Scientist: The surface to be covered is a patch of strands and loops, with a little helix, on coenzyme PQQ synthesis protein D (PqqD) from Demequina.

The target sequence is MNRRLTRTPGLAEVVREDRAVVLNLPQLEEQQSPYVFEGPAFEIWRRIDGSRSQRLIVSELAAAFEVDEDVMEQDVRGFVATIAELGLIDYGQPDA

The starting minibinder, of 72 residues, is MNELPGDFVKDLARSIRQNMENYLEKGEITLDRAKRTHAMLKGLVDRIKDKKYKKEGEEELEEIEKIIKKFE

Colleague: All the structures and changes in binding we discuss are computed, and none is confirmed by measurement.

Scientist: What does the binder mutation Ile16→Val do in helix 1?

Colleague: The starting design has no reliable placement on the target, so its residues' contacts are unknown. The variant ranks about the same, and the start remains the running best. Val16 rests against target Leu25.

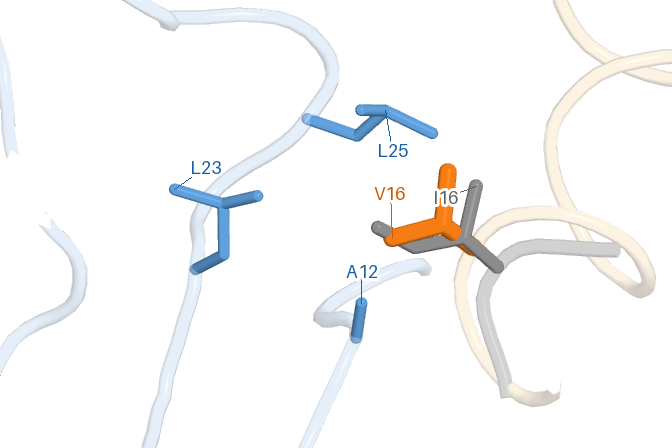
Ile16→Val is shown with the old side chain gray, the new one orange, and target Ala12, Leu23 and Leu25 blue. Each close-up shows one of several predicted models, with close polar atoms joined by dashes; the text goes by what most predictions agree on, which may be fewer bonds.

Scientist: And Arg33→His, in helix 2?

Colleague: Predicted affinity is essentially unchanged. His33 meets target Leu28 without evident benefit.

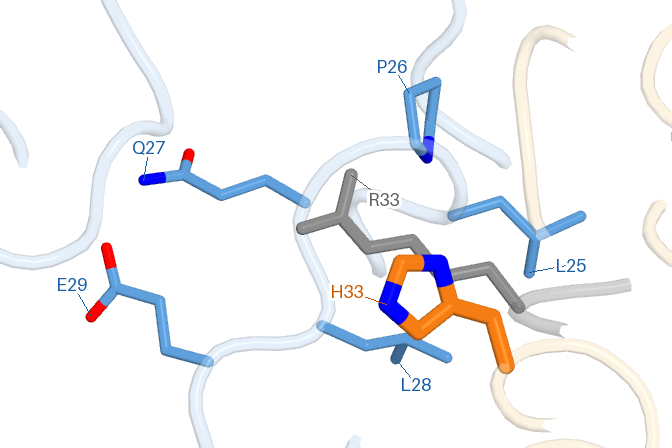
Arg33→His is shown beside target residues Leu25 through Glu29.

Scientist: What about Ser15→Ile/Ile29→Met/Arg33→His, spanning helix 1, the connecting loop and helix 2?

Colleague: It ranks level with the start. Ile15 contacts target Ala12 and Val14, Met29 meets target Leu25, and His33 grazes target Leu28.

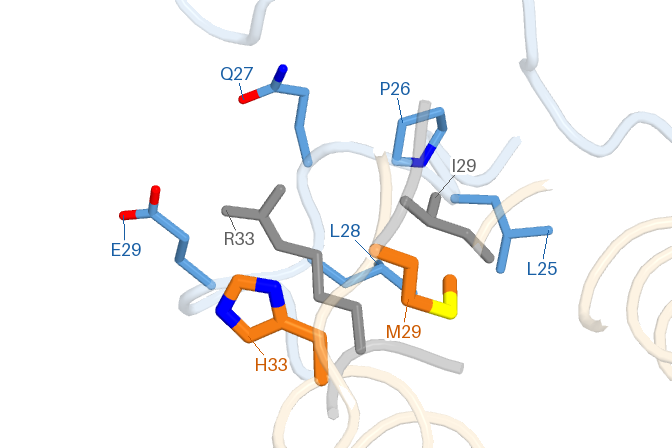
Ile29→Met/Arg33→His appears with target residues Leu25 through Glu29.

Scientist: How does Arg36→Phe fare in helix 2?

Colleague: The ranking hardly moves, and the binder's placement stays uncertain.

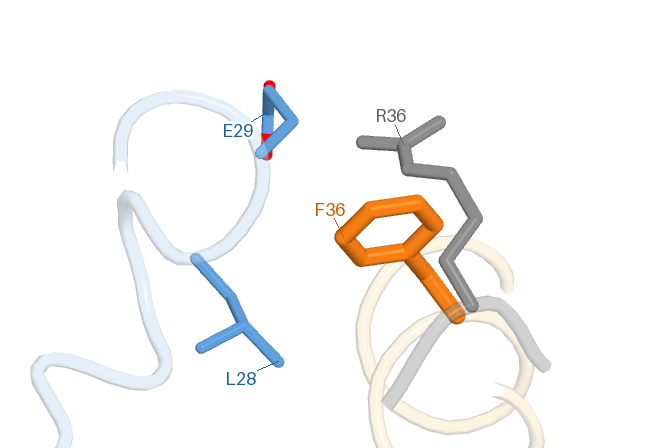
Arg36→Phe is drawn with target Leu28 and Glu29.

Scientist: What about Glu28→Gln, in the binder's loop?

Colleague: It is expected to bind much like the start. Removing the charge yields no dependable pose.

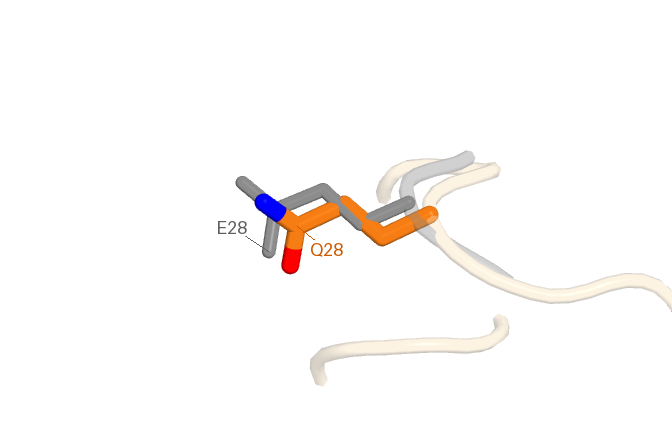
Glu28→Gln is shown with no target residue near enough to draw.

Scientist: And next door, Ile29→Tyr?

Colleague: That ranks about the same, so the start stays. Tyr29 lies against target Leu25 and Pro26.

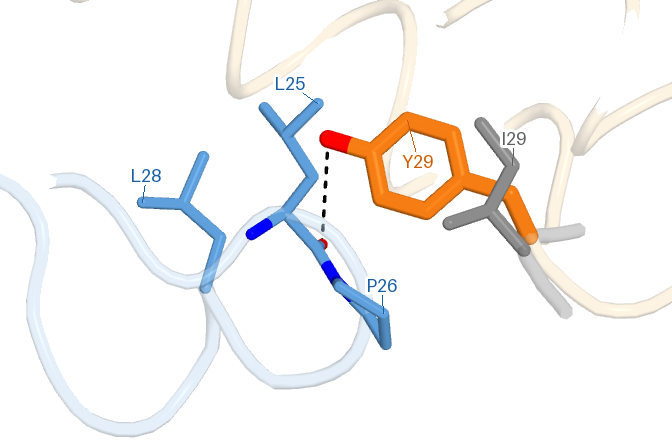
Ile29→Tyr appears with target Leu25, Pro26 and Leu28.

Scientist: What does Glu28→Tyr do in that loop?

Colleague: It is expected to enhance affinity greatly and becomes the running best. Tyr28 packs against target Pro9 and Gly10. Since glutamine made no difference, the likely benefit is nonpolar surface against the proline ring, more than the loss of charge.

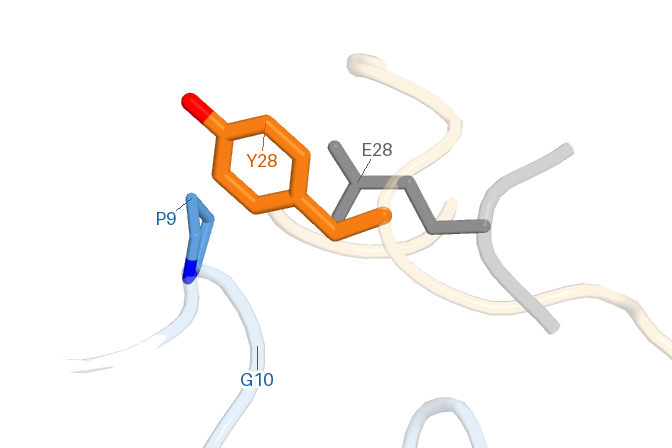
Glu28→Tyr is shown beside target Pro9 and Gly10.

Scientist: With Tyr28 in place, what about Tyr23→Thr/Arg36→Leu/Thr37→Met?

Colleague: In helix 1, Tyr23 contacts target Gly10 and Leu25 and hydrogen-bonds to the backbone of target Leu11. In helix 2, Arg36 brushes target Leu28 and Glu29, and Thr37 meets target Leu25. The variant ranks far lower and is dropped.

Thr23 makes no lasting contact, binder Tyr28 leaves target Pro9 and Gly10, and binder Ser15 loses its bond to the backbone of target Glu13. Contacts from Leu36 to target Leu28 and Glu29, and from Met37 to target Leu25 and Leu28, do not compensate. Losing Tyr23 is a plausible cause, though it is not isolated here.

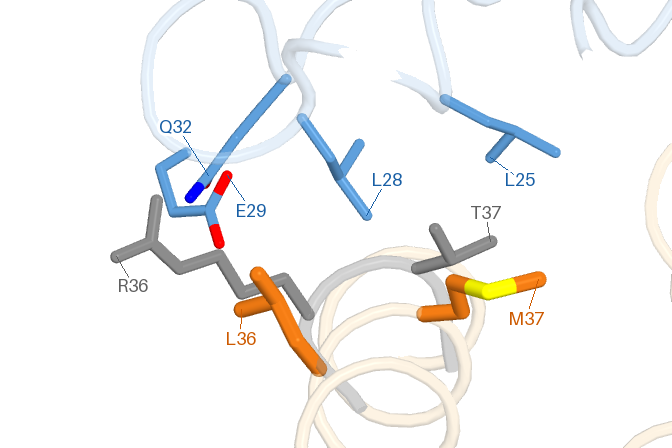
Arg36→Leu/Thr37→Met is drawn with target Leu25, Leu28, Glu29 and Gln32.

Scientist: What happens with Phe8→Ile in helix 1?

Colleague: Phe8 touches target Val14, Arg16, Arg19 and Val21. The variant is expected to be a stronger binder and becomes the running best. Ile8 keeps only target Arg16 and Val21. A compact side chain may fit these strands better, but the contacts alone do not explain the gain.

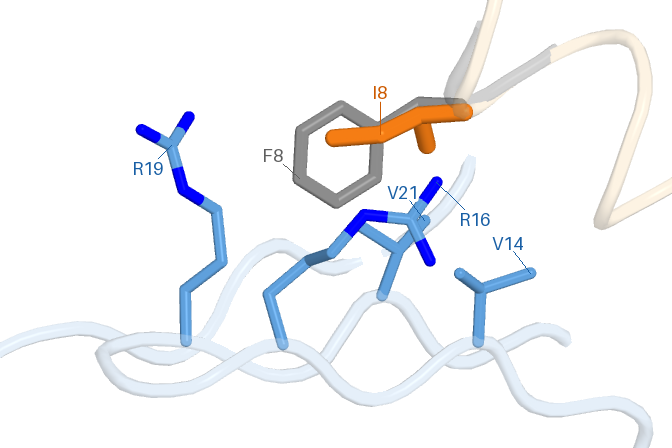
Phe8→Ile appears with target Val14, Arg16, Arg19 and Val21.

Scientist: And Asp11→Thr/Leu12→Phe/Arg33→Pro?

Colleague: In helix 1, Asp11 and Leu12 both touch target Val14, and Asp11 forms a salt bridge with target Arg16. Arg33 lies against target Pro26 and Gln27 and hydrogen-bonds to the target backbone at Pro26 and Leu28. Together the mutations are expected to reduce affinity sharply and are not kept. No reliable pose remains. A lost salt bridge, crowding by phenylalanine or proline's disruption of helix 2 could each contribute.

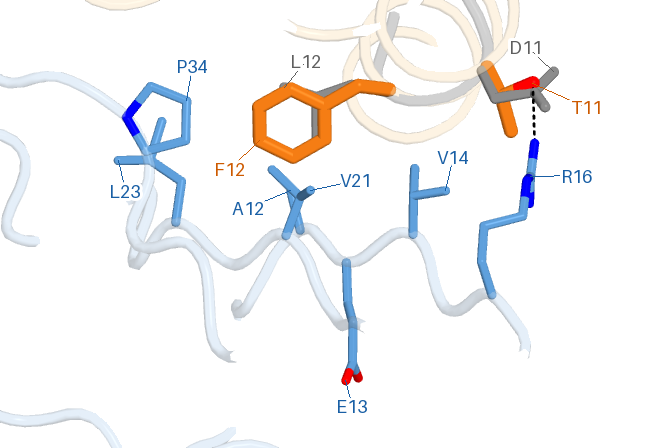
Asp11→Thr/Leu12→Phe is shown with target residues including Val14, Arg16, Leu23 and Pro34.

Scientist: What about Tyr28→Ile in the loop?

Colleague: Tyr28 covers target Pro9 and Gly10. The ranking is similar, so tyrosine stays. Ile28 touches only target Pro9, suggesting that nonpolar contact there suffices without an aromatic ring.

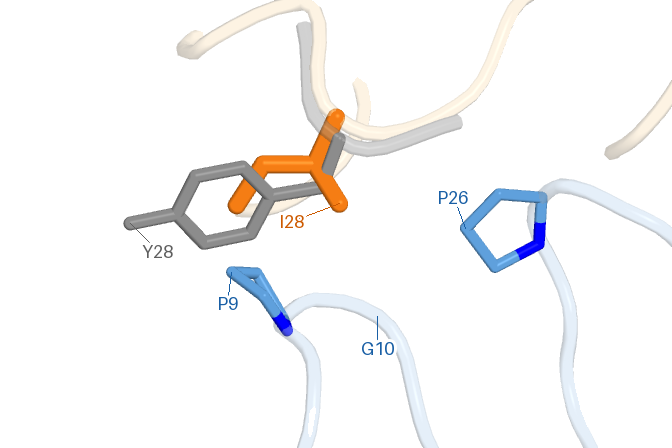
Tyr28→Ile is drawn with target Pro9, Gly10 and Pro26.

Scientist: And Met1→Ser, at the binder's N-terminus?

Colleague: Met1 has no persistent contact with the target. Expected affinity stays about the same, and the mutation is left out. Ser1 is equally unengaged, which probably explains it.

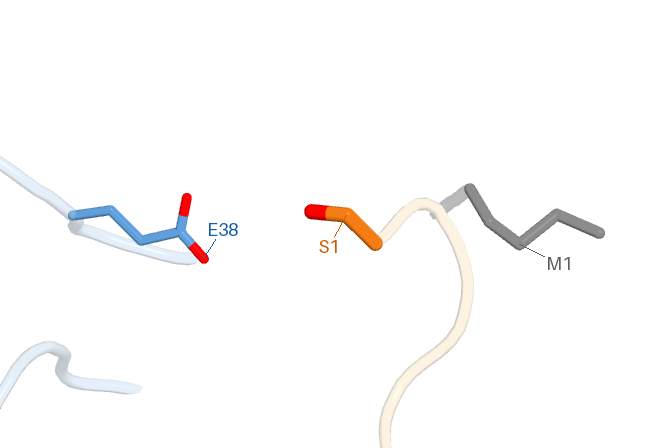
Met1→Ser is shown with target Glu38, the old binder laid onto the new pose.

Scientist: What does Tyr23→His do?

Colleague: Tyr23 sits against target Gly10 and Leu25 and bonds to the backbone of target Leu11. This variant is expected to be a much weaker binder, so tyrosine is retained. His23 keeps only target Gly10. This single mutation isolates the position: the shorter side chain probably cannot supply both the packing and the hydrogen bond.

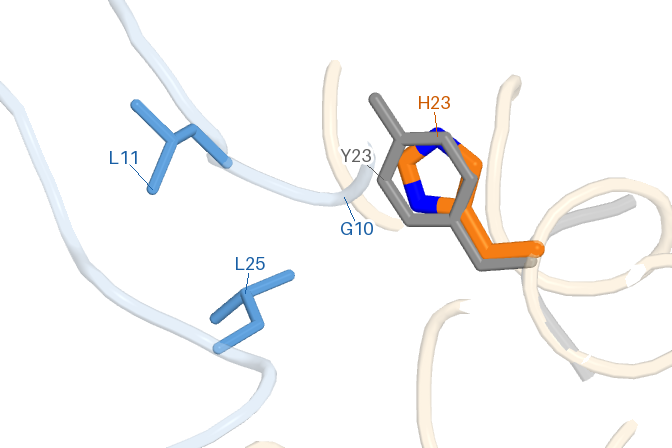
Tyr23→His appears with target Gly10, Leu11 and Leu25.

Scientist: How about Ile8→Leu/Ile16→Val/Tyr23→Gly, all in helix 1?

Colleague: Ile8 touches target Arg16 and Val21, Ile16 touches target Ala12 and Leu25, and Tyr23 has the contacts just described. The combination ranks far lower and is set aside. Leu8 meets target Val14 and Arg16, Val16 keeps target Leu25, and Gly23 holds nothing steadily. Binder Leu4, Tyr28 and Ile29 lose target Pro34, Pro9 and Pro26, respectively. Given the histidine result, removing Tyr23 is the likeliest cause.

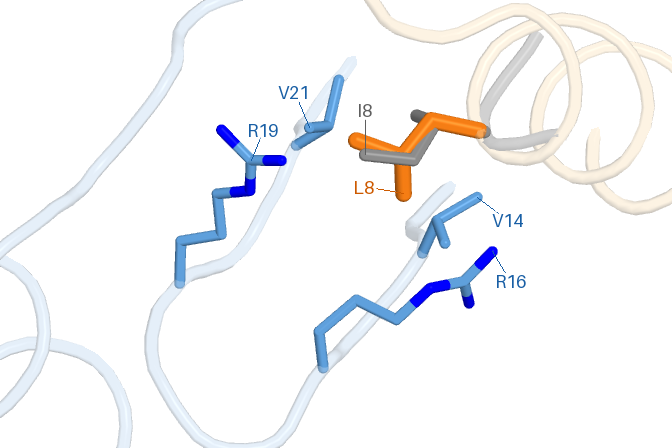
Ile8→Leu is drawn with target Val14, Arg16, Arg19 and Val21.

Scientist: What about Ile16→Val/Tyr28→Ile/Arg33→Asn?

Colleague: Ile16 contacts target Ala12 and Leu25, and Tyr28 contacts target Pro9 and Gly10. Arg33 touches target Pro26 and Gln27, bonding to the target backbone at Pro26 and Leu28. The variant ranks higher, and all three mutations enter the running best.

Val16 retains target Leu25, and Ile28 retains target Pro9. Asn33 nestles against target Leu25 and Pro26, bonding to the latter's backbone. Binder Leu12 gains target Glu13 and Pro34, and Tyr23 adds packing against target Leu11, while Arg36 loses contacts including a salt bridge to target Glu29. Smaller side chains may let the binder settle differently. The first two mutations were neutral singly in earlier designs, but Asn33 is never added alone, so the credit stays with the combination.

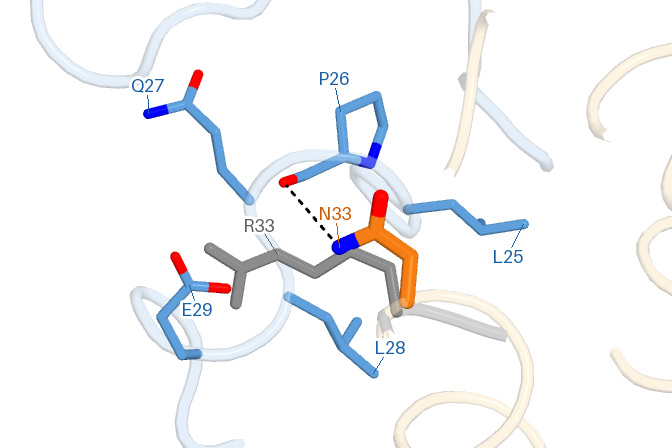
Arg33→Asn is shown beside target residues Leu25 through Glu29.

Scientist: From there, what does Asn33→Ile do?

Colleague: Asn33 has that backbone bond and touches target Leu25 and Pro26. The variant ranks about equally, so asparagine stays. Ile33 only packs against target Pro26, and some contacts elsewhere lapse, so the hydrogen bond appears dispensable.

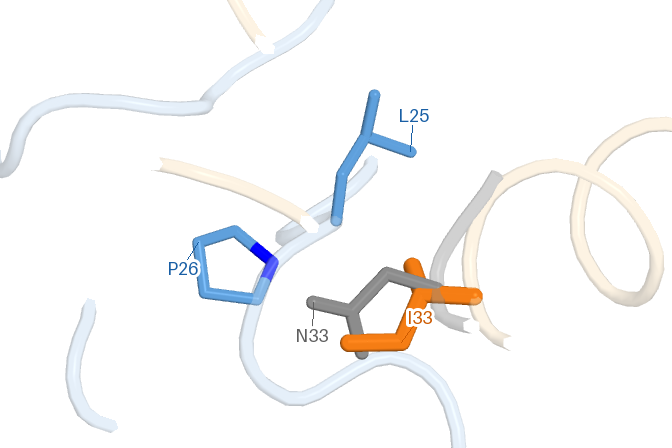
Asn33→Ile appears with target Leu25 and Pro26.

Scientist: And Asp11→Glu/Tyr23→Leu/Asn33→Gln?

Colleague: Asp11 touches target Val14 and pairs with target Arg16. Tyr23 engages target Gly10, Leu11 and Leu25, and Asn33 engages target Leu25 and Pro26. This set is expected to reduce affinity and is not carried forward. Glu11 keeps target Val14 without the salt bridge, Leu23 reaches only target Gly10, and Gln33 still touches and bonds to target Pro26. The losses at binder positions 11 and 23 could both matter.

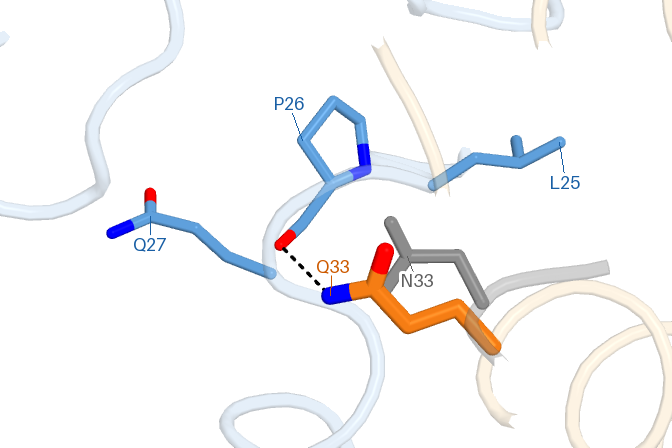
Asn33→Gln is drawn with target Leu25, Pro26 and Gln27.

Scientist: What about Ile28→Leu in the binder's loop?

Colleague: Ile28 rests on target Pro9. Predicted affinity is much the same, and isoleucine remains. Leucine touches the same proline, consistent with several hydrophobic shapes serving here.

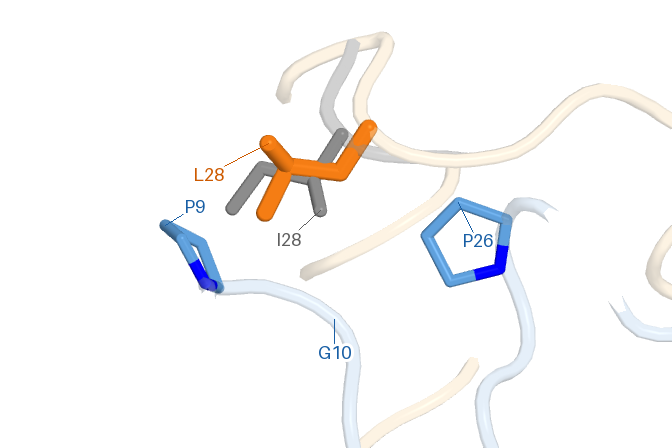
Ile28→Leu is shown with target Pro9, Gly10 and Pro26.

Scientist: Which design is best overall?

Colleague: The one carrying Phe8→Ile/Ile16→Val/Glu28→Ile/Arg33→Asn. It ranks far higher than the start, and its interface is predicted with confidence.

Its sequence is MNELPGDIVKDLARSVRQNMENYLEKGIITLDNAKRTHAMLKGLVDRIKDKKYKKEGEEELEEIEKIIKKFE

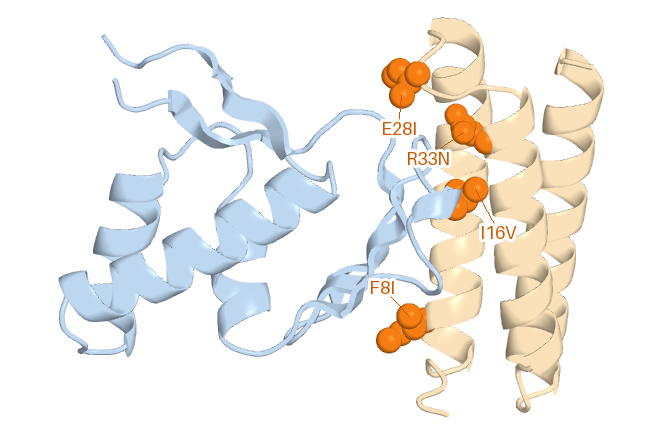
The whole final complex has the target pale blue, the binder pale orange, and side chains that differ from the start as orange spheres.

Scientist: So what does this target want from a binder?

Colleague: The predictions most clearly favor tyrosine at binder position 23, packing against target Gly10, Leu11 and Leu25 and bonding to the Leu11 backbone. They also favor a hydrophobic side chain at binder position 28 against target Pro9, where tyrosine, isoleucine and leucine all serve, and isoleucine over phenylalanine at position 8.

Along the target's strands, the modelled interface pairs binder Asp7 and Asp11 with target Arg16, lays Leu12 against target Val14 and Leu23, and bonds Ser15 to the backbone of target Glu13. Binder Val16, Ile29, Asn33 and Thr37 surround target Leu25. The individual worth of these contacts is less certain, and position 33 accepts isoleucine as well as asparagine.

The predictions argue against replacing Tyr23, against glutamate or glutamine at position 28, and, on evidence from combined mutations only, against breaking the Asp11 salt bridge, enlarging Leu12 or putting proline at position 33.